Nanobody design against a putative transcriptional regulator from Hyphomicrobiales

A glutamate places its negative charge beside a patch of leucines and valines on the target, a putative transcriptional regulator from Hyphomicrobiales. The binder is a nanobody that meets this largely helical site with its three CDR loops and part of its framework. All structures and outcomes here are computed predictions, with no experimental measurement behind them.

Target sequence: MSRLRQILGRNLRLARNRLKLSQEVLAGESGVDRTYVSGIERGLRNPSVDLIEKLAGALGVTAADLITDPAPESLRRKPDEDAEAEASG

Starting nanobody: ELQLVESGGGLVQAGGSLTVSCAASGRTSSIRVMGWSRQAPGKERELVAVIFGDGSIHYADTVKGRFTISRDNAKNTLYLQMNSLKPEDTAMYYCAALVAGSPIPVYWGQGTQVTVSG

In silico complex, binder last:
Amino acid sequence: MSRLRQILGRNLRLARNRLKLSQEVLAGESGVDRTYVSGIERGLRNPSVDLIEKLAGALGVTAADLITDPAPESLRRKPDEDAEAEASG
Amino acid sequence: ELQLVESGGGLVQAGGSLTVSCAASGRTSSIRVMGWSRQAPGKERELVAVIFGDGSIHYADTVKGRFTISRDNAKNTLYLQMNSLKPEDTAMYYCAALVAGSPIPVYWGQGTQVTVSG
Repeated sequence: MSRLRQILGRNLRLARNRLKLSQEVLAGESGVDRTYVSGIERGLRNPSVDLIEKLAGALGVTAADLITDPAPESLRRKPDEDAEAEASG
Repeated sequence: ELQLVESGGGLVQAGGSLTVSCAASGRTSSIRVMGWSRQAPGKERELVAVIFGDGSIHYADTVKGRFTISRDNAKNTLYLQMNSLKPEDTAMYYCAALVAGSPIPVYWGQGTQVTVSG
């Protein structure tokens, strides 16, 4: 499985879920099929760079933001995440 | 850091109107997407309306035609004008913002309660 497909799918799913957007809403904003968005999020599709740019544009971010690995999840012992997240707002 | 504070909630009669506000402070220049979601007792939080990065707007079908989302960039404030309110609109209303960055961070406010009595 392509590492970039997994990063893109994870970043897209996280951003979408954290905004409470359905796959249908994101697909409509991006001009693509909902089932294709689902496939991208599961890492099952190989979207073109143009499509990645459309998805990024819908979110107001760059294509680079979507394909950048934010941090290895296996390193969950990061201090910042503990301190900032627990302040509760 | 970005902070979001909702206000303007309250008790309203069915058929009435109410506007809720969300004031953003901190990293406001990094905000890319803003929206409203709501959570009724015993239900999952659901999208109400969103203004996307390109300025386009989406409304949930249940509120389309009755609610209007708007944003005042000079005041860093998001609004939700709610008209023709129904008891089914009773919920805690939350403001959310997606900001530029990696990972793509999303912030939420603490919510403001809207109660519609019928």

Residues are numbered sequentially along each chain, without an antibody numbering scheme. At the start, binder Val33 and Leu98 cover target Leu19 and Leu59, while binder Leu47, Val50 and Phe52 gather around target Leu21. The glutamate is target Glu29, which faces CDR2. Each step changes the template, meaning the best design so far, and is compared with it.

Step 1 makes H58W in CDR2 and scores far below the template. The binder's histidine rests against Val25 on a target helix, and with tryptophan there is no reliable bound pose. The larger double ring may not fit the space beside the valine.

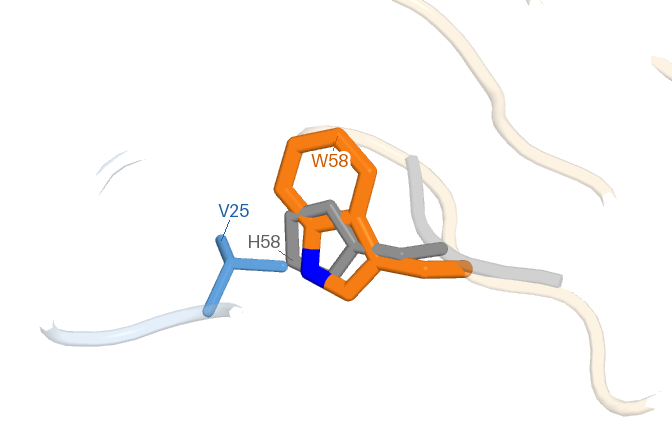
H58W beside target Val25, with the old side chain gray, the new one orange and target residues blue. Here and below, any dashes link polar atoms that lie close in one sampled model; some don't hold up in repeat predictions, and the text doesn't count them.

Step 2 combines A100V and S102P in CDR3, and predicted affinity is far lower. Binder Ala100 has no steady partner, while Ser102 lies against Thr68 in a target loop. The variant cannot be placed with confidence. Proline may restrict the CDR3 backbone unfavorably, but its effect cannot be separated from the valine's.

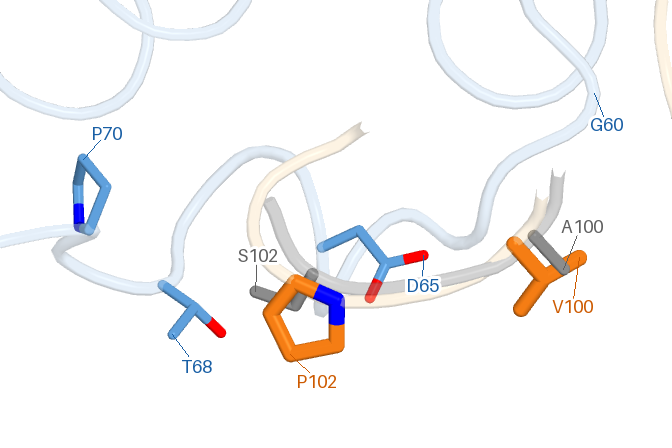
S102P and A100V with target Gly60, Asp65, Thr68 and Pro70.

Step 3 brings S56G in CDR2 together with A100V and P103Y in CDR3, and computed binding goes up. Binder position 56 gives up its hydrogen bond to target Glu29, and the new Val100 grazes target Asp65. Tyr103 keeps the proline's contact with target Pro70 and adds a backbone hydrogen bond to target Arg18. Elsewhere, binder Phe52 reaches target Ala58 and binder Asp54 presses against Glu29, while binder Ile104 leaves target Val61. The loops may be settling more comfortably, though no single change can take the credit. All three enter the template.

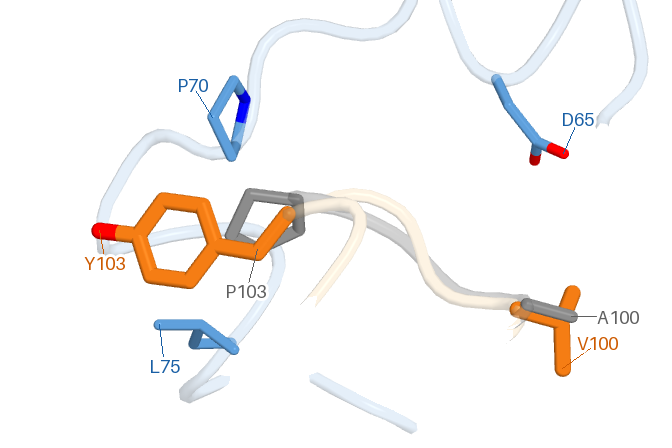
P103Y and A100V with target Asp65, Pro70 and Leu75.

Step 4, G101D in CDR3, gives a better predicted binder and is carried forward. The glycine only brushes target Asp65, and the aspartate has no steady target contact, so the benefit is probably indirect, perhaps through loop shape. Binder Arg32 and Val100 now both reach target Val61, and binder Asp54 meets target Ala58, although the hydrogen bond from binder Tyr103 to target Arg18 disappears.

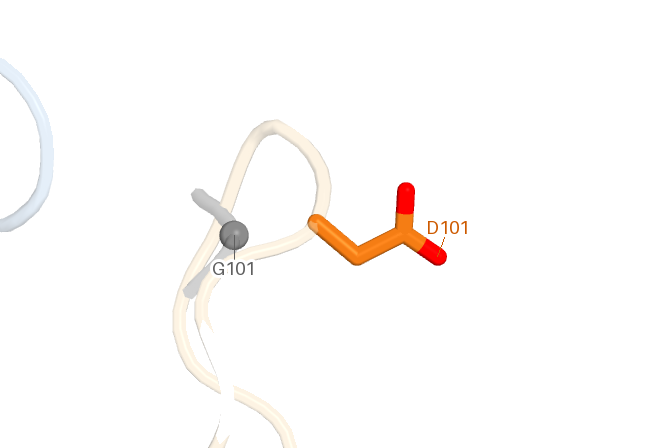
G101D, with the old binder laid onto the new pose and no target residue close enough to draw.

Step 5 pairs D54S in CDR2 with V100G in CDR3 and ranks worse. Serine replaces a like-charge encounter with target Glu29 by a hydrogen bond, and its backbone bonds to those of target Gly57 and Ala58. Glycine, however, gives up the valine's packing against target Val61 and Asp65. Binder Arg32 also loses Val61, and binder Ile104 trades target Asn11 and Ala15 for Asp65. The lost packing plausibly outweighs the new polar contacts.

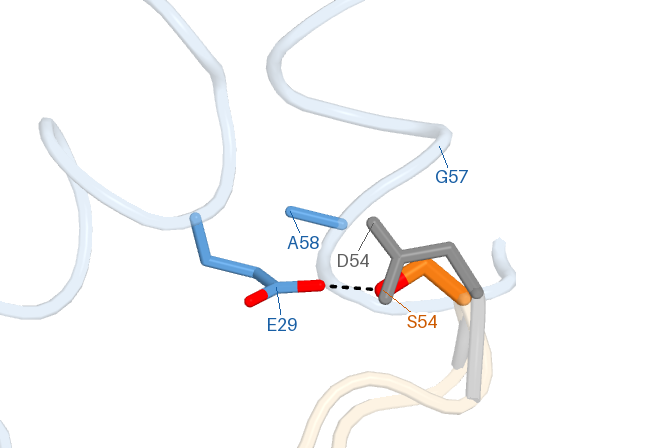
D54S with target Glu29, Gly57 and Ala58.

With G56Y in CDR2, step 6 sends computed binding sharply down. The binder's glycine sits just within reach of target Glu29, and the tyrosine variant has no dependable pose. A bulky ring may crowd this edge, or the loop may prefer glycine's backbone freedom.

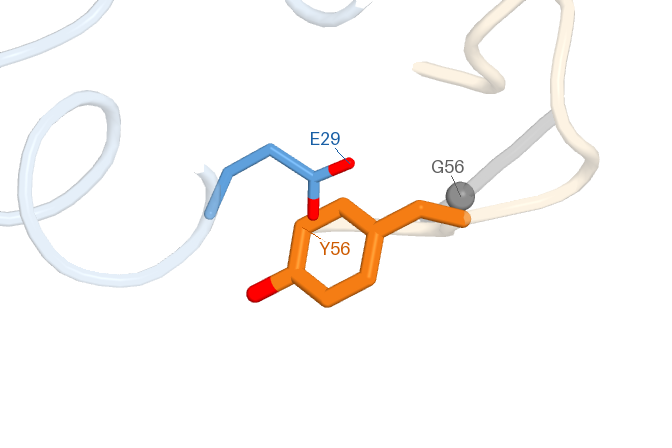
G56Y beside target Glu29.

Step 7 changes all three CDRs through R32M, F52Y and V100K, producing a far poorer predicted binder. In the template, binder Arg32 hydrogen bonds to the backbone of target Gly60, Phe52 lies across target Leu21, Val25, Glu29 and Ala58, and Val100 meets target Val61 and Asp65. No convincing complex emerges for the variant. Methionine cannot donate arginine's hydrogen bond, and the other changes put polar groups where nonpolar side chains pack, so any of the three could contribute.

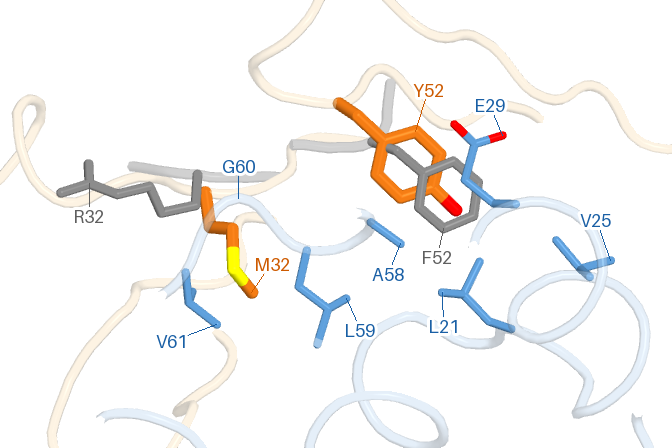
F52Y and R32M laid onto the earlier pose, with target Leu21, Val25, Glu29 and Ala58 through Val61.

Step 8 makes the adjacent CDR2 changes G53A and D54T and scores below the template. Alanine keeps the backbone hydrogen bond with target Ala58 and adds contact with target Leu59. Threonine hydrogen bonds to target Glu29 but lacks the aspartate's packing. Farther away, binder Arg32 loses target Val61, binder Val100 loses target Asp65, and binder Ile104 exchanges target Asn11 for Asp65. The local gains may come at the cost of fit in the other loops.

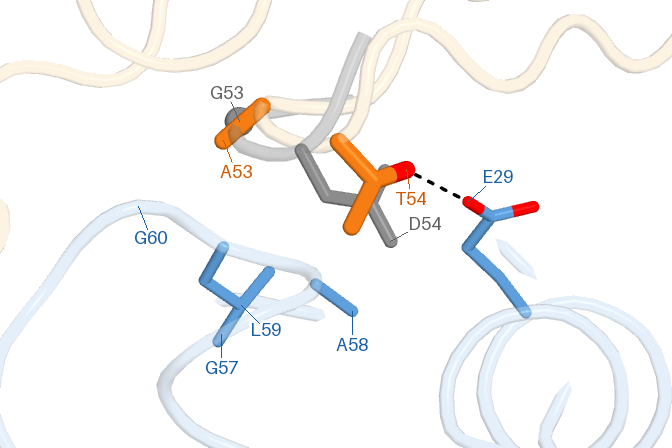
D54T and G53A with target Glu29 and Gly57 through Gly60.

Step 9 tries D54S alone, and predicted affinity is about the same, so the template stays. The serine again hydrogen bonds to target Glu29 and makes backbone bonds with target Gly57 and Ala58, while the aspartate's packing goes and binder Trp108 loses packing against target Arg18. Relieving the charge conflict is evidently not enough by itself. This result also points to V100G as the liability in step 5.

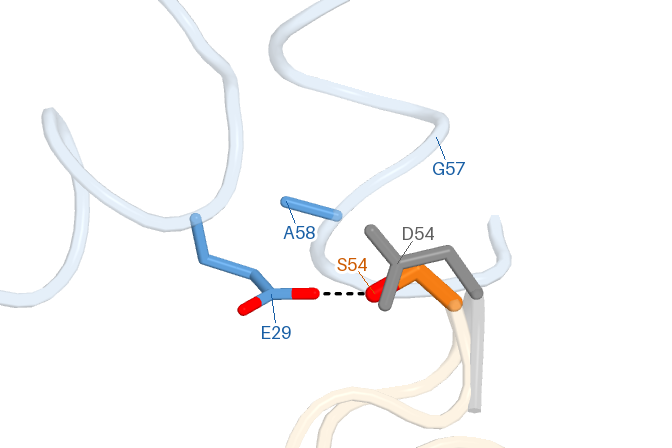
D54S facing target Glu29, Gly57 and Ala58.

In step 10, G56S and Y103P restore two starting residues, and the design ranks far worse. The changes remove the tyrosine that lies against target Pro70 and Ser74 and put a side chain back near target Glu29. The resulting pose is uncertain. Since the starting design accommodates both residues, their effect seems to depend on the surrounding sequence, which now includes binder Val100 and Asp101.

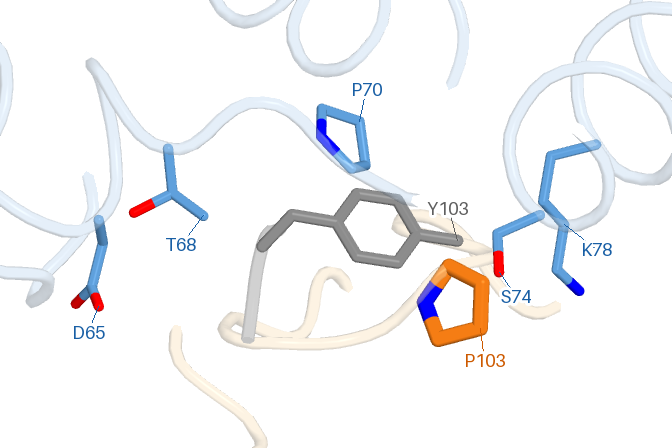
Y103P laid onto the earlier pose, with target Asp65, Thr68, Pro70, Ser74 and Lys78.

Step 11 applies L98V, Y103L and P105Y to CDR3, and computed binding drops steeply. Beforehand, binder Leu98 touches target Leu19, Tyr103 meets target Pro70 and Ser74, and Pro105 has no regular partner. Afterwards, no contacts can be trusted. Shorter reach at 98, loss of the ring at 103 and altered loop shape at 105 are all possible causes.

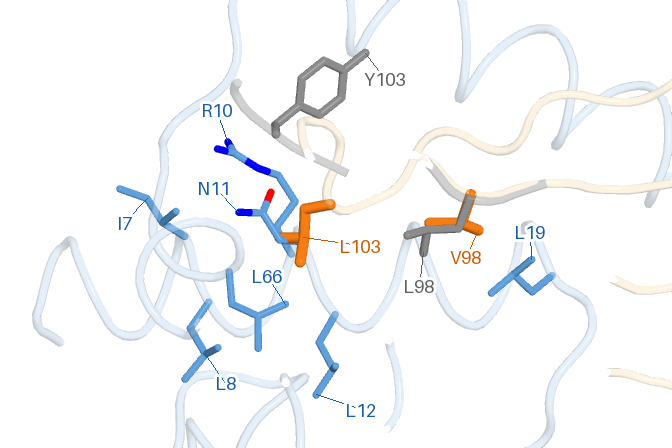
Y103L and L98V laid onto the earlier pose, with target residues including Asn11, Leu12, Leu19 and Leu66.

Step 12 introduces V106F in CDR3, and predicted affinity is much lower. The binder's valine fits against Arg18 and Leu19 on a target helix, whereas the phenylalanine variant finds no settled placement. Both side chains are hydrophobic, which suggests that size or shape is the problem.

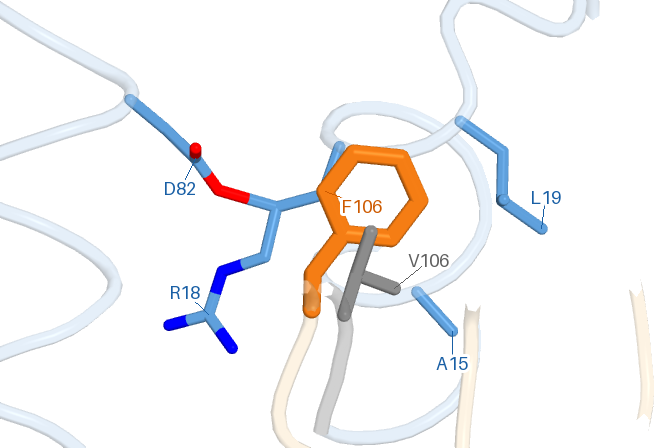
V106F laid onto the earlier pose, with target Ala15, Arg18, Leu19 and Asp82.

Step 13 joins D54S in CDR2 to S102G in CDR3 and scores above the template. Ser54 makes its hydrogen bonds to target Glu29, Gly57 and Ala58 and keeps the aspartate's packing against Ala58. Binder position 102 only skims target Thr68, whether serine or glycine. Because D54S alone is neutral, the gain appears to need S102G, by itself or in combination. The contacts at 102 do not explain why. Both changes enter the template.

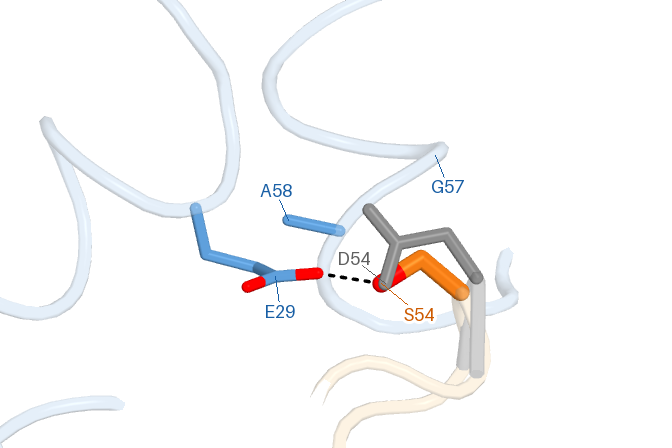
D54S alongside target Glu29, Gly57 and Ala58.

Step 14 makes R32Y, H58S and A96V, one in each CDR, and ranks far worse. The template's Arg32 bonds to target Gly60 and leans on Val61, its His58 covers target Val25, and its Ala96 lightly touches target Leu19. The variant yields no credible pose. Losing the arginine's bond, uncovering Val25 or crowding Leu19 could each be responsible.

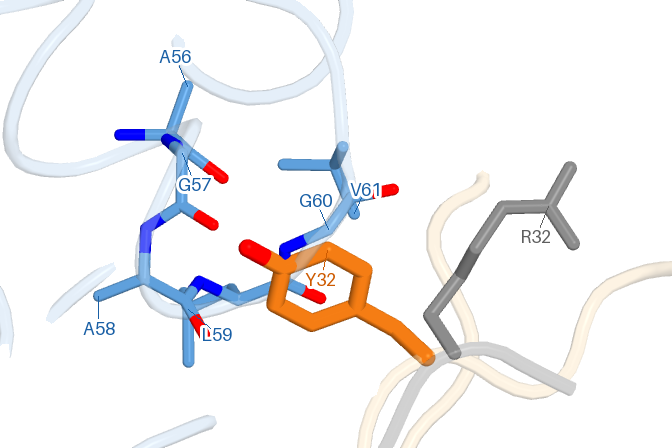
R32Y laid onto the earlier pose, with target Ala56 through Val61.

Step 15, L98I in CDR3, is a much poorer predicted binder. The leucine sits against target Leu19, and with isoleucine the complex is no longer confidently modelled. The two side chains are equal in size and similarly hydrophobic, but isoleucine branches next to the backbone. So does the valine in step 11, which suggests that this position tolerates early branching poorly.

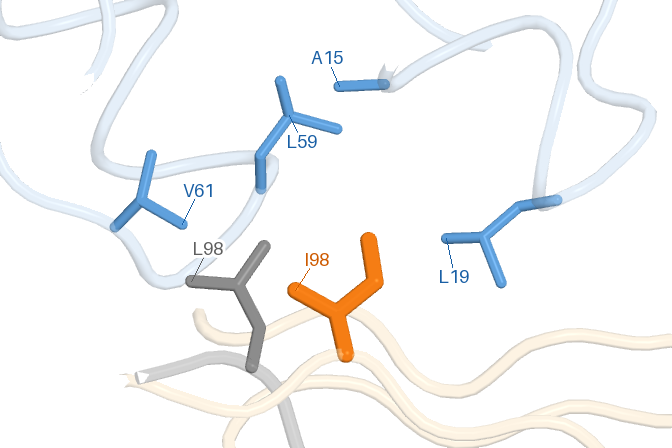
L98I with target Ala15, Leu19, Leu59 and Val61.

Step 16 combines F52V and G56N in CDR2, and computed binding falls far below the template's. Binder Phe52 spans target Leu21, Val25, Glu29 and Ala58, with Gly56 just reaching Glu29, and the variant has no reliable arrangement to compare. Valine is probably too short to cover that surface, although the asparagine may also interfere.

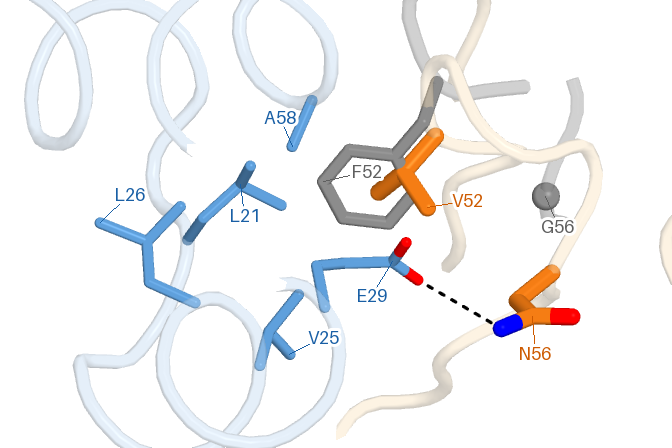
F52V and G56N with target Leu21, Val25, Leu26, Glu29 and Ala58.

The best design is the template from step 13, carrying D54S, S56G, A100V, G101D, S102G and P103Y. It ranks far better than the start, and its interface is predicted with confidence.

Final nanobody: ELQLVESGGGLVQAGGSLTVSCAASGRTSSIRVMGWSRQAPGKERELVAVIFGSGGIHYADTVKGRFTISRDNAKNTLYLQMNSLKPEDTAMYYCAALVVDGYIPVYWGQGTQVTVSG

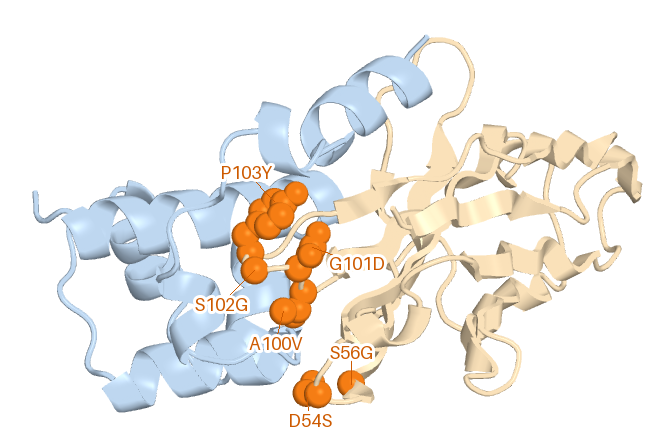
The whole final complex, with the target pale blue, the binder pale orange and side chains that differ from the start as orange spheres.

The predictions favor closely fitted nonpolar side chains over this target's hydrophobic patch. Binder Val33, Leu98 and Val106 surround target Leu19, binder Leu47, Val50 and Phe52 cover target Leu21, and binder Val100 and Ile104 reach target Val61. Around them, binder Arg32 and Trp108 donate hydrogen bonds to the target backbone at Gly60 and Arg18, while the rings of binder His58 and Tyr103 accompany contacts with target Val25 and Pro70.

Near target Glu29, the favored binder residues are small and uncharged, with serine at 54 and glycine at 56, though neither is shown to help alone. In CDR3, the predictions favor Asp101 and, alongside Ser54, Gly102, even though these two hardly contact the target. The clearest things to avoid are large aromatic replacements at binder positions 56, 58 and 106, early branching at 98, and stripping away the side chain at 100. Replacing binder Arg32, Phe52 or Tyr103 also looks unfavorable, but that evidence comes only from combined changes.